The target is human leukocyte cell-derived chemotaxin-2: GPWANICAGKSSNEIRTCDRHGCGQYSAQRSQRPHQGVDILCSAGSTVYAPFTGMIVGQEKPYQNKNAINNGVRISGRGFCVKMFYIKPIKYKGPIKKGEKLGTLLPLQKVYPGIQSHVHIENCDSSDPTAYL

The starting antibody Fv, numbered sequentially along each chain: VH: QVQLVQSGAEVKKPGSSVKVSCKASGYTFTNYYMSWVRQAPGQGLEYLGYIYSLDGYTNYNEKFKGRVTITADKSTSTAYMELSSLRSEDTAVYYCARDNFSYYSDYYTYVWGQGTMVTVSS VL: DVVMTQSPLSLPVTLGQPASISCRSSQSLLDIDGDDNLNWFQQRPGQSPRRLIYKASNRASGVPDRFSGSGSGTDFTLKISRVEAEDVGVYYCMQDLGNPDTFGQGTKLEIK

The two are predicted to dock like this:
Amino acid sequence: GPWANICAGKSSNEIRTCDRHGCGQYSAQRSQRPHQGVDILCSAGSTVYAPFTGMIVGQEKPYQNKNAINNGVRISGRGFCVKMFYIKPIKYKGPIKKGEKLGTLLPLQKVYPGIQSHVHIENCDSSDPTAYL
Amino acid sequence: QVQLVQSGAEVKKPGSSVKVSCKASGYTFTNYYMSWVRQAPGQGLEYLGYIYSLDGYTNYNEKFKGRVTITADKSTSTAYMELSSLRSEDTAVYYCARDNFSYYSDYYTYVWGQGTMVTVSS
Amino acid sequence: DVVMTQSPLSLPVTLGQPASISCRSSQSLLDIDGDDNLNWFQQRPGQSPRRLIYKASNRASGVPDRFSGSGSGTDFTLKISRVEAEDVGVYYCMQDLGNPDTFGQGTKLEIK
Repeated sequence: GPWANICAGKSSNEIRTCDRHGCGQYSAQRSQRPHQGVDILCSAGSTVYAPFTGMIVGQEKPYQNKNAINNGVRISGRGFCVKMFYIKPIKYKGPIKKGEKLGTLLPLQKVYPGIQSHVHIENCDSSDPTAYL
Repeated sequence: QVQLVQSGAEVKKPGSSVKVSCKASGYTFTNYYMSWVRQAPGQGLEYLGYIYSLDGYTNYNEKFKGRVTITADKSTSTAYMELSSLRSEDTAVYYCARDNFSYYSDYYTYVWGQGTMVTVSS
Repeated sequence: DVVMTQSPLSLPVTLGQPASISCRSSQSLLDIDGDDNLNWFQQRPGQSPRRLIYKASNRASGVPDRFSGSGSGTDFTLKISRVEAEDVGVYYCMQDLGNPDTFGQGTKLEIK
């Protein structure tokens, strides 16, 4: 698809399969509502890249409470708008190019023991992003 | 050529709200962040937050979260800042400012509006 | 939040003499691209602020060359080589790397 590889050391955007905490594909079952995005396999501490050229719009936090992985960003540009979770970003505003370092992946397994470590990526309108990967 | 023109001065009572407008011209409004900053009499500059005009994303200084609301109307190229539950210490000049960054440009300009005096008194 | 600390807070200067204002940040402002995300603003009496310096050392358009910025990481300096009467006002440093943006306390420059 049109998006760059998101995780350093990967040859493609590989979707999380299933583990004790759920499955990674779009609309996979969750307790309150279907999965709103896609989970891209990525090891804690790995460099995370921007999937497309655009602007880092601002911070996006997946949770209301503090925890080790409660960080992320919104990126908009080239007809795309995404939220990317579990990332410590290098900056919270300004331009970013496709494939450029966006940040580093936070340690999901400290919060969810046994989870396949990943970046969560979702469209800003909660539509299915799978075709862009 | 870039201009930010703000609404006029306001006098408000404690507990009320104020909404300041900032009309932009001379650039593509949706391509930029718009920031709000205030300055109490004889004091320094204090950042309130910003809006990304294209999609309405806002980010607020935590000190003001819950009392400040920043919005934008793309059709009129106008940003708004509303501050509620006003107190006497909210007396200040309120500025809008176009932020440095743009999708289509790396121009490093930070253009300020003329300021709007808001006085909160009984 | 990134704390910005200016010194001095009050700076009386004789016309024609140099002036120097220091700004220190609680965190490095150097980004991955090698840019220091530090700005200097001037606010003349009764006016809106204007930008003098961006990315620590780059003079904004229309700013006289007697103004210069230097420094990197956490320590930054604004210099005026020869103070003129129109330089009276308050000078602020501001960082735009961290979230939120933050300002120094300001330095009031006065003519003796």

All structures and outcomes here are computational predictions about the interface, not measurements.

How does predicted affinity change with the heavy-chain mutation H:S102F? It falls sharply. H:Ser102, in CDR-H3, only grazes the target's Met55, and with phenylalanine the antibody cannot be placed reliably. There may be no room for a large ring, though no dependable contacts confirm that.

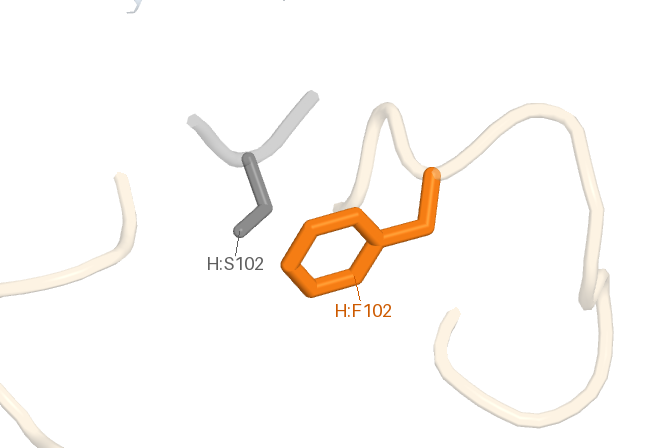
H:S102F, with the old side chain gray and the new one orange; target residues, blue in other close-ups, are too distant to draw. Each close-up shows one of several predicted models, with close polar atoms joined by dashes; the discussion ignores those that don't recur across predictions.

Is H:Y52T predicted to bind more strongly than the starting design? No, far more weakly. In CDR-H2, H:Tyr52 lies against the target's Met55 and Val57, and the variant yields no trustworthy complex. Threonine is probably too short to cover this hydrophobic patch.

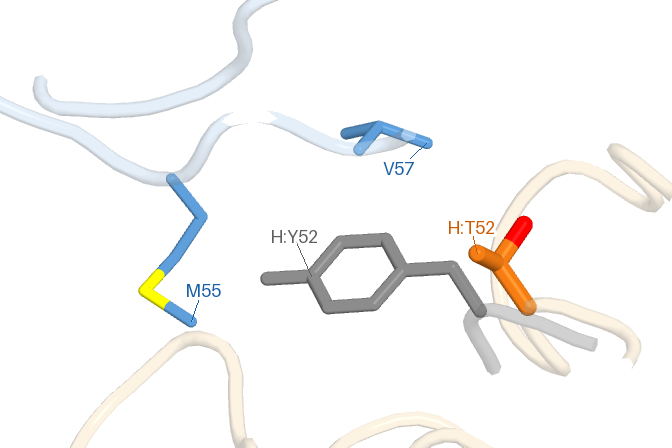
H:Y52T beside target Met55 and Val57.

What's the likely effect of the heavy- and light-chain pair H:L54G + L:N99S? Likely a large loss in binding. H:Leu54 in CDR-H2 brushes target Ser76, while L:Asn99 in CDR-L3 hydrogen-bonds to target Gln59 and rests on Tyr92. The variant has no convincing binding position. Glycine may loosen its loop, or serine may fall short of its partners; the two effects cannot be separated.

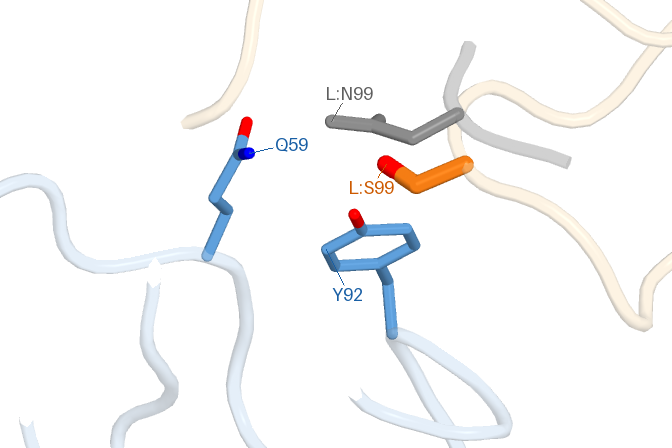
L:N99S with target Gln59 and Tyr92.

Could H:Y103L + L:I32G give the antibody a tighter hold? Yes, the modelled hold is tighter, and this becomes the working design. In CDR-H3, H:Leu103 gives up the tyrosine's hydrogen bond to target Arg78, keeps contact with Gly54 and Met55, and adds Pro95, a nonpolar surface that plausibly suits leucine. In CDR-L1, glycine sheds the isoleucine's packing against target Lys101 and most of that against Ile90, while neighbouring L:Asp33 gains a salt bridge to target Lys91. Either mutation, or both, could be responsible.

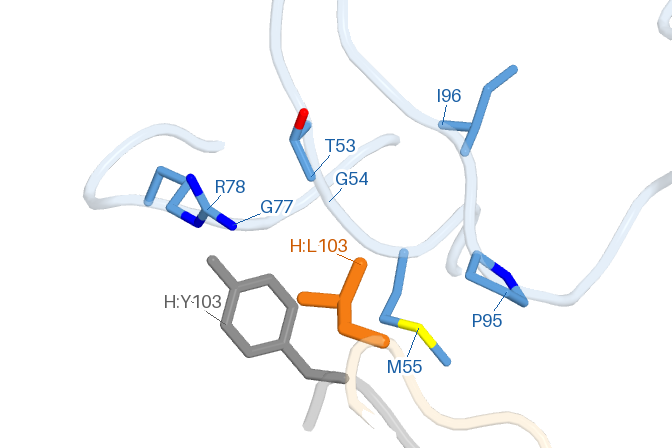
H:Y103L among target Gly54, Met55, Arg78 and Pro95.

Should L:L97V be considered a gain-of-binding variant? No, it is predicted to be neutral, so leucine stays. Both side chains at this CDR-L3 position lean against target Lys91, apparently about equally well. The salt bridge from L:Asp33 to that lysine disappears without evident cost.

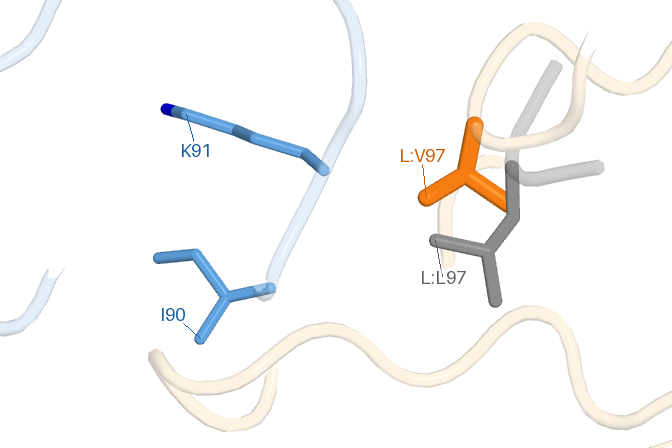
L:L97V near target Ile90 and Lys91.

What happens to predicted affinity with H:F101Y? It holds steady, and the working design keeps phenylalanine. This CDR-H3 ring covers target Lys93, Gly94 and Pro95, and tyrosine retains the last two. Its hydroxyl finds no hydrogen-bond partner on the target, suggesting that the ring does the work.

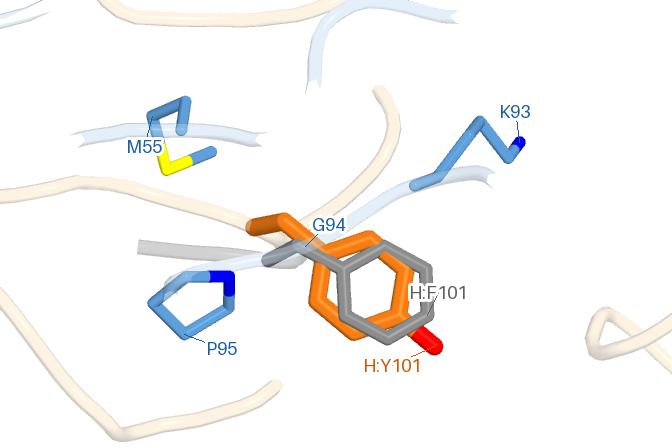
H:F101Y with target Lys93, Gly94 and Pro95.

Is L:D101Y expected to bind more strongly than the working design? No, more weakly. L:Asp101 in CDR-L3 forms a salt bridge with target Lys93. Tyrosine touches and hydrogen-bonds to that lysine but carries no charge, and L:Asn99 loses its bond to target Gln59. New heavy-chain bonds to target Ser76 and Arg78 do not compensate, so the charge pairing probably matters.

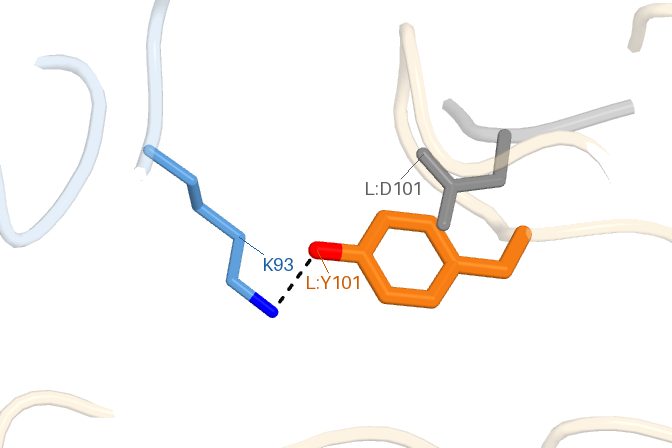
L:D101Y beside target Lys93.

What is H:Y57Q likely to do? Likely reduce binding. H:Tyr57 in CDR-H2 lies across target Val57, Gly58 and Arg74 and hydrogen-bonds to the Gln59 backbone. Glutamine keeps Val57, touches Cys81 and bonds to Arg74, but leaves Gly58 and Gln59. H:Tyr50 also loses its backbone bond to target Val57, and H:Asp55 its salt bridge to target Arg74. The tyrosine may help hold this whole region in register.

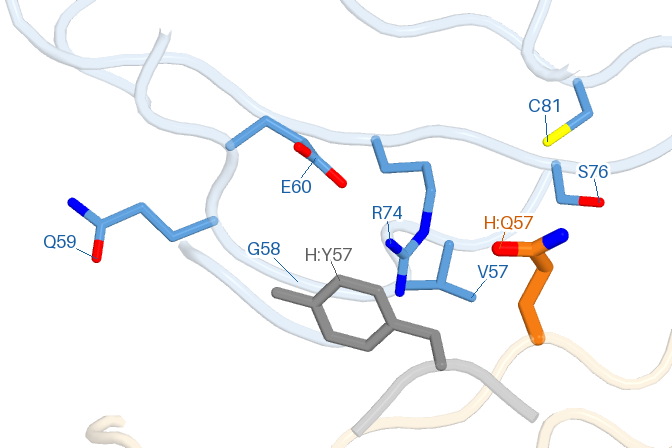
H:Y57Q among target Val57, Gly58, Gln59, Arg74 and Cys81.

Could H:D55Q tighten the hold? No, the computed hold stays similar, and aspartate remains. This CDR-H2 position trades its salt bridge with target Arg74 for a hydrogen bond to Ser76. Elsewhere, CDR-H3 gains packing against target Met55 and Lys97, while H:Asp99 loses its salt bridge to target Lys93. The exchanges seem to balance.

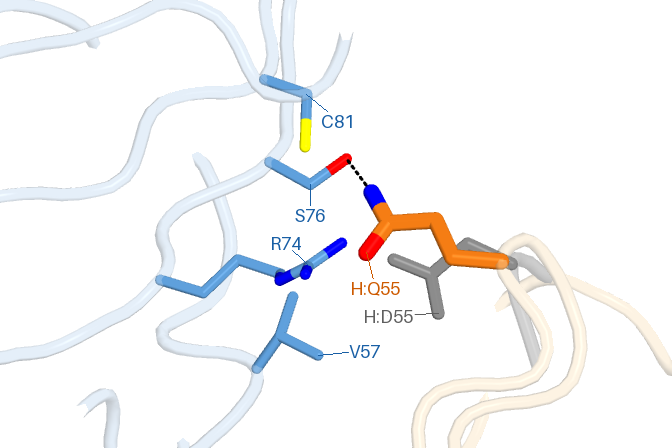
H:D55Q with target Arg74 and Ser76.

Does H:Y57F + H:F101Y count as a gain-of-binding variant? No, it loses predicted binding. H:Phe57 keeps the ring's contacts and adds target Glu60, but cannot bond to the Gln59 backbone. H:Tyr101 adds contact with target Met55, while the light chain loses polar links to target Lys91 and Gln59. Since H:F101Y alone is neutral, suspicion falls on H:Y57F.

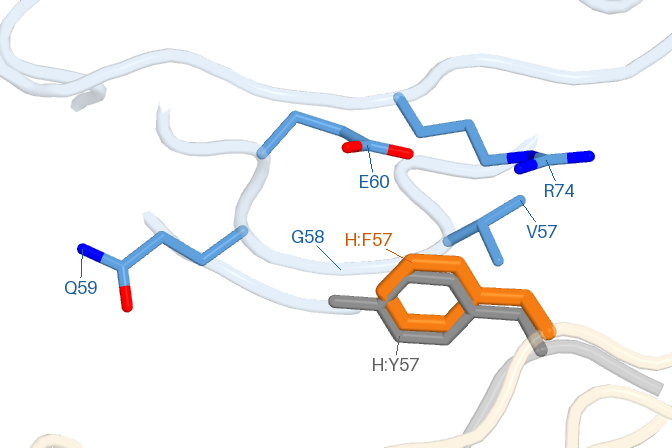
H:Y57F in the paired variant, with target Val57 through Glu60 and Arg74.

How does predicted affinity respond to H:Y57F alone? It falls. The ring again meets target Val57, Gly58, Glu60 and Arg74 without bonding to Gln59. Glutamine and phenylalanine both lose this backbone bond and both fare worse, which suggests the position needs the hydroxyl and the ring that places it.

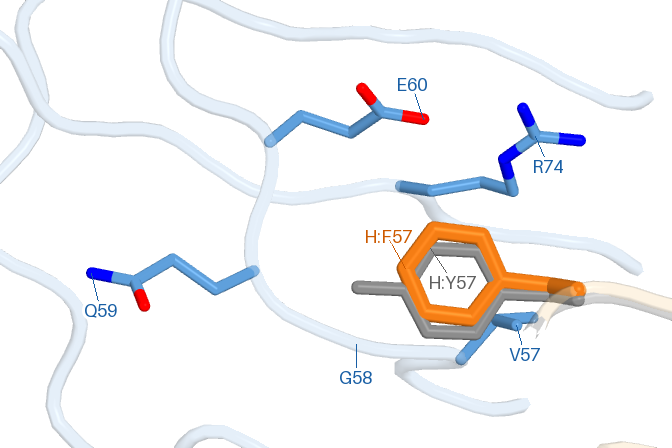
H:Y57F alone, with target Val57 through Glu60 and Arg74.

Is H:Y33V + H:F101Y a stronger binder than the working design? No, it is predicted to be much weaker. H:Tyr33 in CDR-H1 nestles against target Met55, Val57 and Lys93 and hydrogen-bonds to the backbones of Ile56 and Gly94. No reliable complex emerges for the variant. With H:F101Y tolerated alone, the probable cause is valine, which has neither the reach nor the hydroxyl.

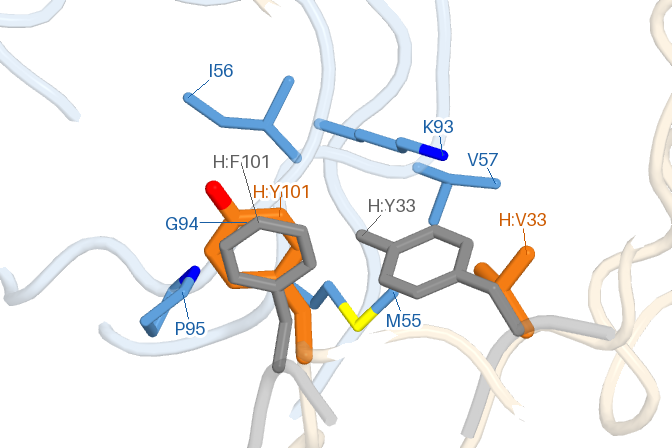
H:Y33V + H:F101Y with target Met55 through Val57 and Lys93 through Pro95.

What's the likely effect of H:D99Q? Likely a gain in binding, and the mutation joins the working design. In CDR-H3, a salt bridge to target Lys93 gives way to a glancing contact. H:Phe101 exchanges target Lys93 for Met55, which H:Tyr33 no longer touches. These contacts do not explain the gain. Perhaps, with L:Asp101 already pairing with that lysine, a second carboxylate costs more to strip of water than it returns.

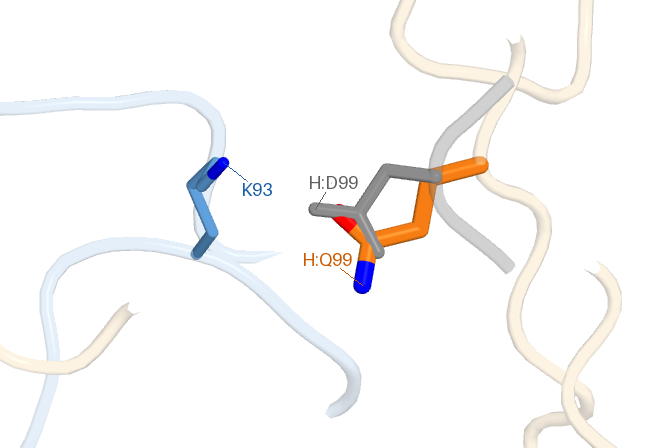
H:D99Q beside target Lys93.

Could L:N99Q give a tighter hold? Yes, a tighter hold is predicted, and the mutation is kept. Asparagine hydrogen-bonds to target Gln59; glutamine bonds to that residue's backbone and also settles against Tyr92. H:Asp55 gains a bond to target Ser76 as well. The extra methylene plausibly supplies the reach to bond and pack at once.

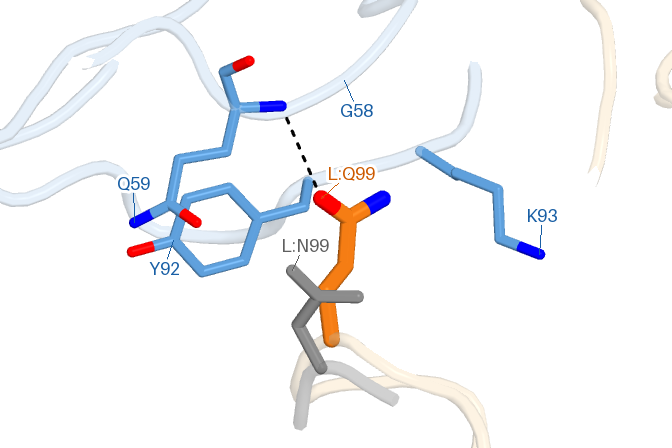
L:N99Q with target Gly58, Gln59, Tyr92 and Lys93.

The best design carries H:D99Q + H:Y103L + L:I32G + L:N99Q, and is predicted to bind far better than the start, with a confidently modelled interface: VH: QVQLVQSGAEVKKPGSSVKVSCKASGYTFTNYYMSWVRQAPGQGLEYLGYIYSLDGYTNYNEKFKGRVTITADKSTSTAYMELSSLRSEDTAVYYCARQNFSLYSDYYTYVWGQGTMVTVSS VL: DVVMTQSPLSLPVTLGQPASISCRSSQSLLDGDGDDNLNWFQQRPGQSPRRLIYKASNRASGVPDRFSGSGSGTDFTLKISRVEAEDVGVYYCMQDLGQPDTFGQGTKLEIK

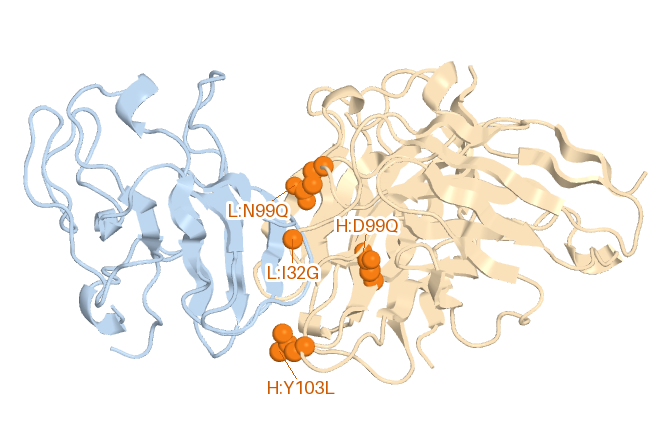
The final complex, with the target pale blue, the antibody pale orange and the mutated side chains as orange spheres.

So what does this target want? The predictions favor tyrosines along its Met55 to Gln59 strand: H:Tyr52 for packing, and H:Tyr33, H:Tyr57 and the untested H:Tyr50 for both packing and backbone hydrogen bonds. Over target Met55 and Pro95 they favor nonpolar cover, supplied by a ring at H:101 and by H:Leu103, the latter tested only alongside L:Gly32. Around target Lys93 they prefer one negative charge, L:Asp101, with neutral H:Gln99, which hydrogen-bonds to the lysine in the final model. At L:99, a long amide suits target Gln59 and Tyr92.

The predictions argue against shrinking the anchoring tyrosines, removing the H:Tyr57 hydroxyl, putting a bulky ring at H:102, trading the L:Asp101 charge for a ring, or combining H:L54G with L:N99S.